Fitting an antibody to YgiN, swap by swap

The starting design is an antibody Fv, the paired variable domains of a heavy chain (HC) and a light chain (LC). Its target is the quinol monooxygenase YgiN from Cognatishimia. Every structure and every change in binding described here comes from computation, not from experiment.

Target sequence: MLIAHVEFRVQPEDRDAALSLLLQEAQKVRAMAGNQKFQAFLNPEQADTLEIVHEWDNEDGFATYLASENFAAIGAALGPKMTAPPVSKRFTATPLAQ

Starting design: VH: QVQLVQSGAEVKKPGASVKVSCKASGYTSDSSLAHWVRQAPGQGLEYMGWIYRDDGNTNYAQKFQGRVTMTRDTSISTVYMEVRRLRSDDTAVYYCATSLGTGLVWGQGTLVTVSS VL: DIVMTQSPSSLSASVGDRVTITCRASQNIDEVLHWYQHEPGKAPKLLIYAASYLGGGVTSRFSGSGSGTDFTLTISTLQPEDFATYYCLQTGFPIWTFGGGTKVDIK

Folding the sequences together gives this model.
């Protein structure tokens, strides 16, 4: 499976609005083939920071997302609020036995 | 299928304005961005900016700030791109585009010629 | 705005040649870069998305590689239909940016 962590920063006063935009878009991303998780989080220790956690069945699903309208729309909505480029870390992972 | 149909070719004088339309057909409500790209004769593709169909929010490439306005009319599934204070180097084919899957659907292009 | 520097601006090649085209981004764009083929009078055609993934219906003669700032499009065995202009496009940041283009001509 593919896991992605996307950290981005906004003005602290914009963080709740940024979260609301991500929550609106999250249903569309979760409906994409191979998406297992798309969840926004706030960083309680850094008032300017949000994180999106992605889980995808494979790298193809994530690549399709990066080329998709959903990715473009998120970038369009959040880009004006960002104070620095996003930082995205990607991992391939095998779930441990549950 | 999604199709983008643009308004016809236009000839303008320097200092005038031009407004190009781009109508979507077969479009689902899930496709929410429209992009505008131009190509001057003998030049490469140049990204101009985007408009979000759902709320009308826009963002323009720095080169076009202050001269370009993008608008939409959701009742007829149409976006517009206007260039003001036209110069001869604005002569180009103007394209609208929208995402579909991993690629773009492109309009047929609109030739705008700026000449005295 | 992110600057995409594409090279070469043109090249001449023969059918059967291996062709390599590069793009460099002015800042990290991860893998969010796409390659398009453009023939005058036609819409641009997607070849490669997300740096290395083949577009639907695109022949495997095309391949892409790279991440971060440096990206490469390769045509393994050039065919007559491949004589066109090629563009990289970054979509990692909201103001999308094309490379300057690479015209591939018949030698």
């Amino acid at each position: 499976m593919l896991i992605a962590h996307v950290e981005f920063r906004v003005q602290p006063e914009d963080r709740d609005a940024a979260l609301s935009l991500l929550l609106q878009e999250a249903q569309k991303v979760r409906a994409m083939a191979g998406n297992q998780k798309f969840q926004a989080f706030l960083n309680p220790e850094q008032a300017d920071t949000l994180e999106i956690v992605h889980e995808w069945d494979n790298e193809d699903g994530f690549a399709t997302y990066l080329a998709s309208e959903n990715f473009a729309a998120i970038g369009a909505a959040l880009g004006p609020k960002m104070t620095a480029p996003p930082v995205s870390k990607r991992f391939t992972a095998t779930p441990l036995a549950q | 299928q999604v199709q983008l149909v643009q308004s016809g070719a236009e000839v303008k004088k320097p200092g005038a304005s031009v407004k190009v339309s781009c109508k979507a057909s077969g479009y689902t409500s899930d496709s929410s961005l429209a992009h505008w790209v131009r190509q001057a004769p003998g030049q490469g593709l140049e990204y101009m900016g985007w408009i979000y169909r759902d709320d009308g929010n826009t963002n323009y490439a720095q080169k076009f700030q202050g001269r370009v306005t993008m608008t939409r009319d959701t009742s007829i599934s149409t976006v517009y791109m206007e260039v003001r204070r036209l110069r001869s180097d604005d002569t180009a084919v103007y394209y609208c585009a929208t995402s579909l899957g991993t690629g773009l659907v492109w309009g047929q292009g609109t030739l705008v010629t700026v000449s005295s | 705005d992110i600057v995409m520097t594409q090279s070469p601006s043109s090249l001449s090649a023969s059918v059967g040649d291996r062709v390599t085209i590069t793009c460099r981004a002015s800042q990290n764009i991860d893998e969010v870069l796409h390659w398009y083929q453009h023939e005058p009078g036609k819409a641009p055609k997607l070849l490669i998305y997300a740096a290395s993934y083949l577009g639907g219906g695109v022949t495997s003669r095309f391949s892409g590689s790279g991440s971060g700032t440096d990206f490469t499009l390769t045509i393994s065995t050039l065919q007559p239909e491949d004589f066109a202009t090629y563009y990289c496009l970054q979509t990692g940041f909201p103001i999308w940016t094309f490379g300057g283009g690479t015209k591939v001509d018949i030698k």

Residues are numbered sequentially along each chain, not by an antibody scheme. The Fv sits across two alanine-rich helical stretches of the target. On the first, LC Y49, A50 and Y53 gather around target A63, while LC H34 and HC T102 meet target A67. On the second, HC L33 and W50 rest against target A76, and target E69 makes hydrogen bonds with HC S99 and the backbone of HC S32 and L33. Off to the side, LC D30 and E31 form salt bridges with target R90, and LC F93 lies on target P85 and P86.

Each design below makes one swap in the parent, meaning the best design so far, and is compared with it.

1. How would you describe the impact of LC A50E on binding? Result: strongly negative, most likely. In the parent, this CDR-L2 alanine nestles against target A63. With glutamate, no reliable pose emerges, so there are no new contacts to inspect. A longer, charged side chain plausibly has no room so close to the helix. The parent stays.

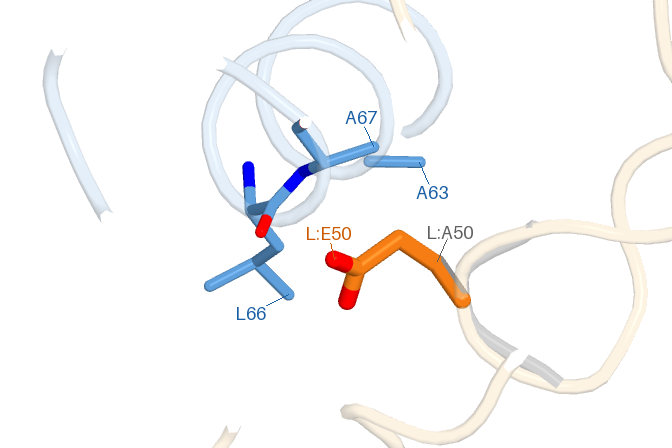
LC A50E laid onto the parent's pose near target A63, L66 and A67, with the old side chain gray, the new one orange and target residues blue. Here and below, any dashes link polar atoms that lie close in one sampled model; the text counts only contacts that most of the models share.

2. Does LC G92L leave binding intact? Result: yes, and it is predicted to improve it. Glycine at this CDR-L3 position only grazes target F71, and leucine does the same, so the contacts don't explain the gain. Leucine is less flexible than glycine and may steady the loop, but that is a guess. This design becomes the parent.

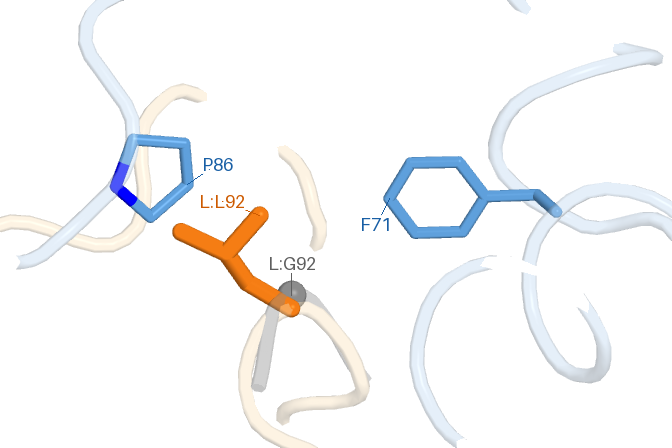
LC G92L with target F71 and P86.

3. Relative to the parent, is LC A50Y a tighter or a looser binder? Result: far looser, by prediction. Alanine's close fit against target A63 gives way to a complex that cannot be modelled with confidence. Since a neutral ring fares as poorly as a charged glutamate, size looks like the shared problem. The alanine is kept.

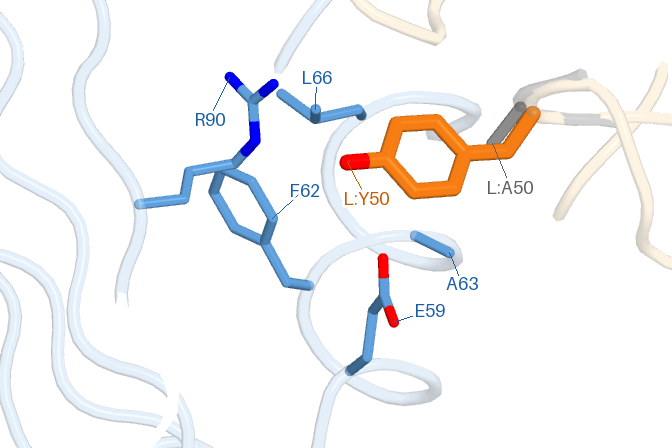
LC A50Y with target E59, F62, A63, L66 and R90.

4. What impact does HC Y52F have on binding? Result: a positive one, most likely. The CDR-H2 tyrosine only brushes target E25 and A73, whereas phenylalanine settles onto target A73, A76 and A77. Those alanines offer a shallow, nonpolar surface, and shedding the hydroxyl probably lets the ring lie against it more comfortably. The swap joins LC G92L in the new parent.

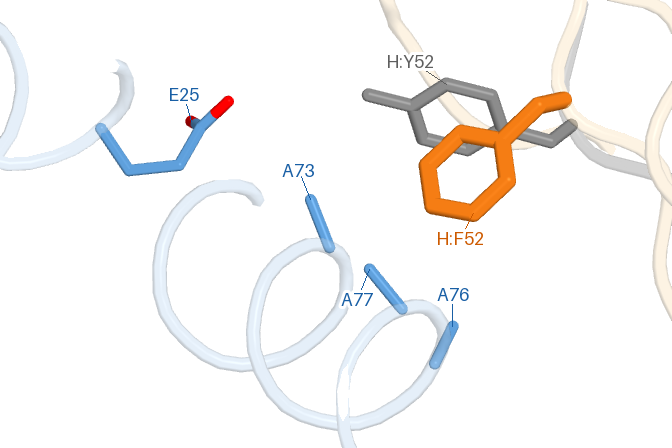
HC Y52F with target E25, A73, A76 and A77.

5. Is binding preserved with HC F52W? Result: no, the swap is expected to impair it. Tryptophan covers the same target A73, A76 and A77 as phenylalanine, so the contacts alone don't account for the loss. Taken with the tyrosine, it suggests that this patch prefers a compact ring with no polar group. Phenylalanine stays.

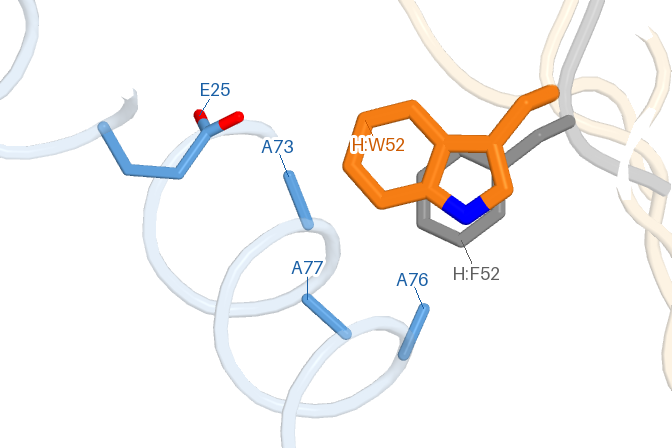
HC F52W with target E25, A73, A76 and A77.

6. Does HC L33W bind more tightly or more loosely than the parent? Result: much more loosely, in the prediction. This CDR-H1 leucine lies against target A72, A73 and A76 while its backbone hydrogen-bonds to target E69. The tryptophan design yields no trustworthy pose. Leucine seems to fit this space closely, and a rigid double ring may push the helix away. The parent is unchanged.

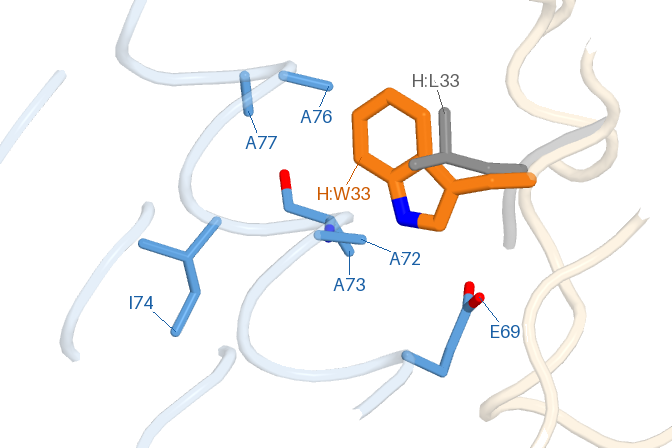
HC L33W laid onto the parent's pose beside target E69, A72, A73 and A76.

7. How would you describe the effect of HC S31N on binding? Result: negligible, most likely. Serine and asparagine both make only glancing contact with target E69. This CDR-H1 side chain appears to sit at the fringe, where one small polar group serves as well as another. The swap is not carried forward.

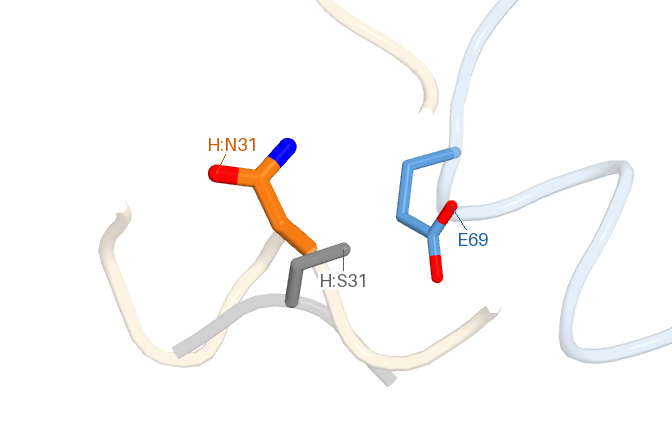
HC S31N with target E69.

8. Does LC Y53H leave binding intact? Result: yes, predicted binding is essentially untouched. The CDR-L2 tyrosine rests on target D60 and A63. Histidine keeps both contacts and adds a hydrogen bond to D60. That bond brings no clear benefit, perhaps because it only replaces bonds both groups would otherwise make with water. The parent keeps its tyrosine.

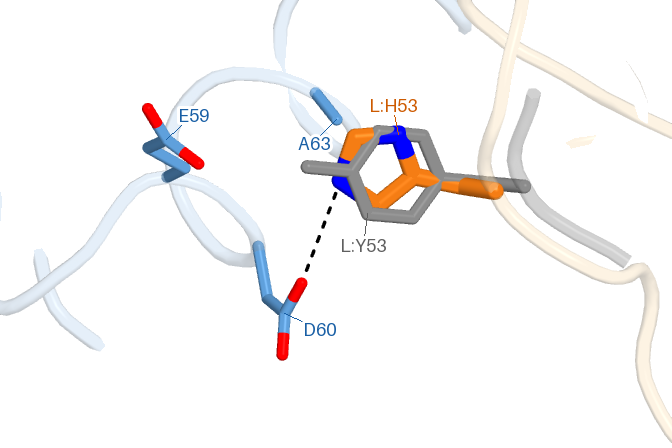
LC Y53H with target E59, D60 and A63.

9. Next to the parent, is HC T102V tighter or looser? Result: neither, as its computed affinity is about the same. Valine has nearly the shape of threonine, with a methyl in place of the hydroxyl, and both sit against target T64 and A67. Shape seems to matter more than polarity at this CDR-H3 position. Threonine remains.

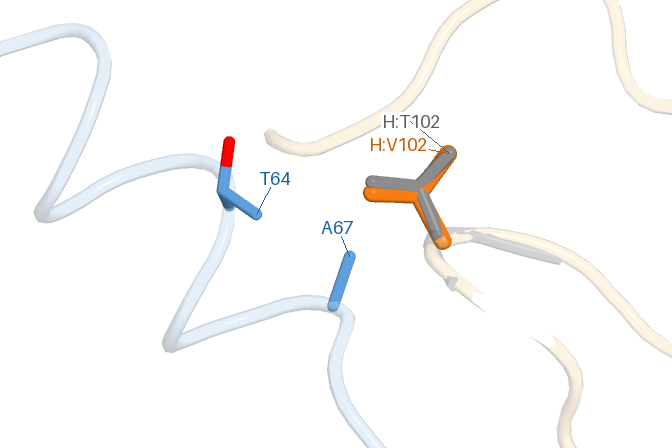
HC T102V with target T64 and A67.

10. What is the impact of LC D30M on binding? Result: negative, most likely. The CDR-L1 aspartate forms a salt bridge with target R90. Methionine gives that up and leans on target S88 instead. A long, greasy side chain is probably a poor match for this polar stretch of strand. The swap is dropped.

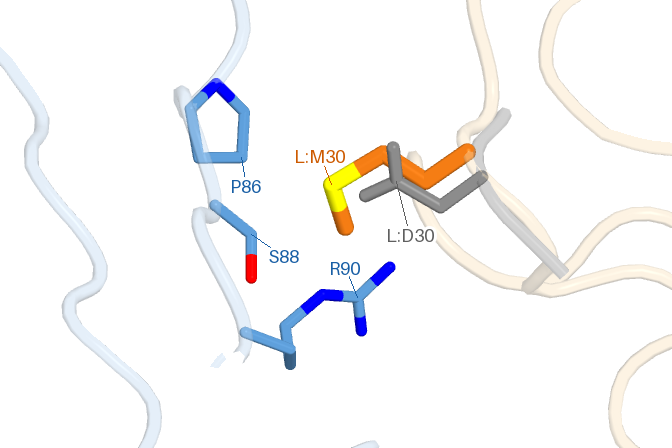
LC D30M with target P86, S88 and R90.

11. Does binding hold up with LC Y49A? Result: no, it is predicted to fall sharply. This framework tyrosine spans target A63 and A67, which alanine can hardly reach. Elsewhere, LC A50 gains contact with target L66, and LC Y53 hydrogen-bonds to target E59. However, HC T102 leaves target A67, LC P94 leaves target G75, and the salt bridge from LC D30 to target R90 breaks. Such scattered changes suggest the ring helps seat the whole Fv, and it stays.

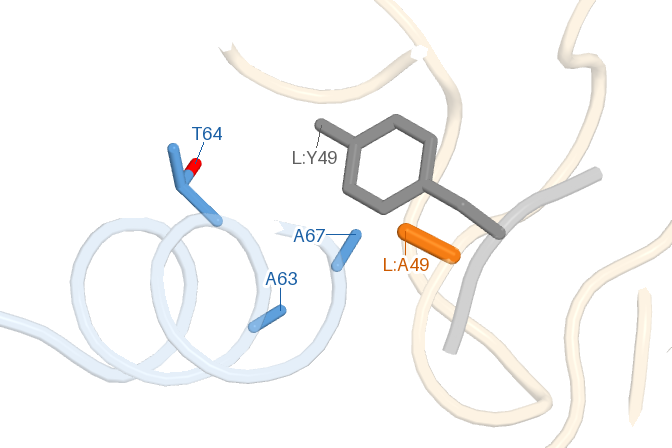
LC Y49A with target A63, T64 and A67.

12. Is LC F93I a tighter or a looser binder than the parent? Result: neither, with modelled affinity roughly level. The CDR-L3 phenylalanine lies on target P85, while isoleucine just skims target P86. Meanwhile LC Y53 gains a hydrogen bond to target D60, and LC W96 meets target A72. Either the proline contact is worth little or these gains offset its loss. The parent stands.

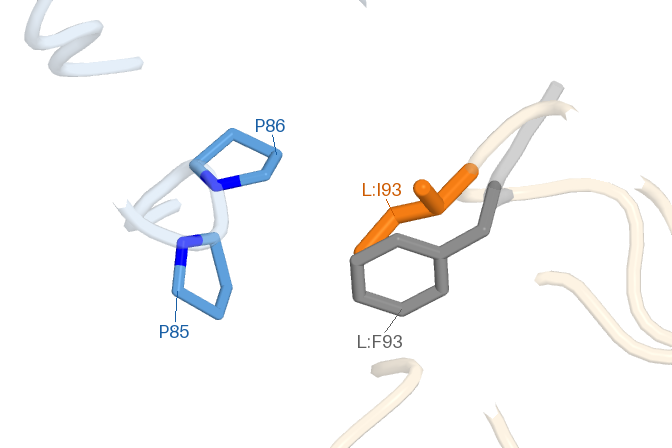
LC F93I with target P85 and P86.

13. How would you describe the impact of LC D30N on binding? Result: negligible, most likely. Asparagine loses the salt bridge to target R90 and only lightly touches target S88 and R90. This sharpens the lesson from methionine: both swaps remove the charge, yet only methionine carries a plain cost. What seems to count is a short, polar side chain. Aspartate is retained.

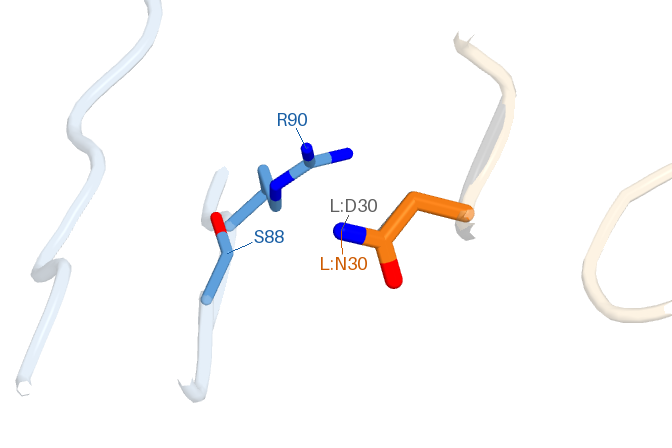
LC D30N with target S88 and R90.

14. Does LC Y49V leave binding intact? Result: no, it is expected to impair it severely. Like alanine, valine scarcely reaches target A63 and A67, and a new hydrogen bond from LC Y53 to target E59 does not compensate. Being hydrophobic is apparently not enough without tyrosine's reach and broad face. The parent is kept.

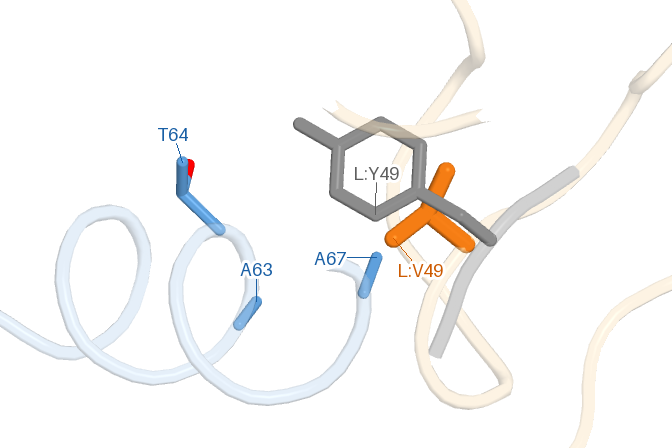
LC Y49V with target A63, T64 and A67.

15. Relative to the parent, is HC L33V tighter or looser? Result: predicted to be far looser. Valine still meets target A73 and A76, but loses leucine's contact with target A72 and the backbone hydrogen bond to target E69. LC P94 also slips off target A76, though LC F93 picks up target P86. With both a larger and a smaller residue faring badly, the site appears to need leucine's size and shape. Leucine stays.

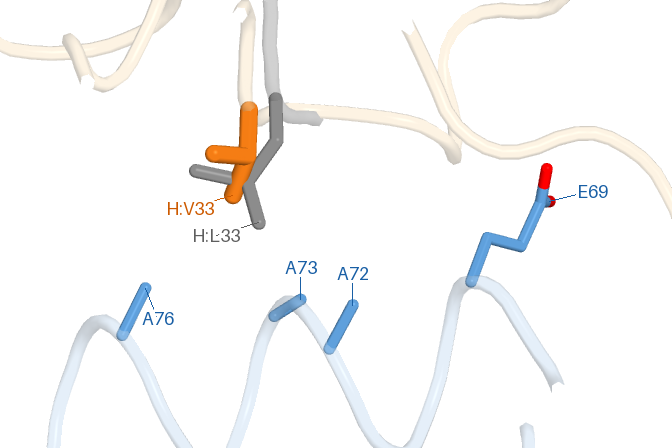
HC L33V with target E69, A72, A73 and A76.

The best design overall is LC G92L + HC Y52F. It is predicted to bind far better than the starting design, and its interface is modelled with confidence.

Final design: VH: QVQLVQSGAEVKKPGASVKVSCKASGYTSDSSLAHWVRQAPGQGLEYMGWIFRDDGNTNYAQKFQGRVTMTRDTSISTVYMEVRRLRSDDTAVYYCATSLGTGLVWGQGTLVTVSS VL: DIVMTQSPSSLSASVGDRVTITCRASQNIDEVLHWYQHEPGKAPKLLIYAASYLGGGVTSRFSGSGSGTDFTLTISTLQPEDFATYYCLQTLFPIWTFGGGTKVDIK

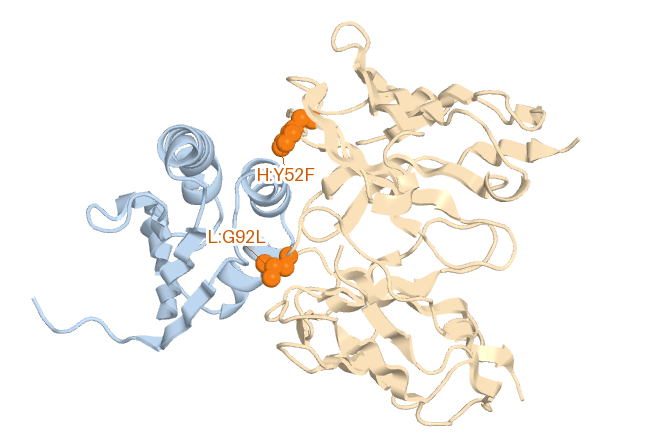
The whole final complex, with the target pale blue, the binder pale orange and the side chains that differ from the start as orange spheres.

So what does this target want? The predictions favor closely fitted, mostly nonpolar side chains against its alanine-rich helices. Around target A63 and A67, that means the broad tyrosine ring at LC 49 next to a tiny alanine at LC 50. Along target A72, A73, A76 and A77, it means leucine at HC 33, with its backbone bonded to target E69, and phenylalanine at HC 52. Leucine is also favored over glycine at LC 92, for reasons the contacts leave open.

Other positions look more forgiving. LC 30 does well with a short polar residue near target R90, charged or not, and the swaps tried at HC 31, HC 102, LC 53 and LC 93 make little predicted difference. The changes to avoid are enlarging LC 50, shrinking LC 49, making HC 33 either bulkier or shorter, placing tryptophan at HC 52, and putting a long hydrophobic side chain at LC 30.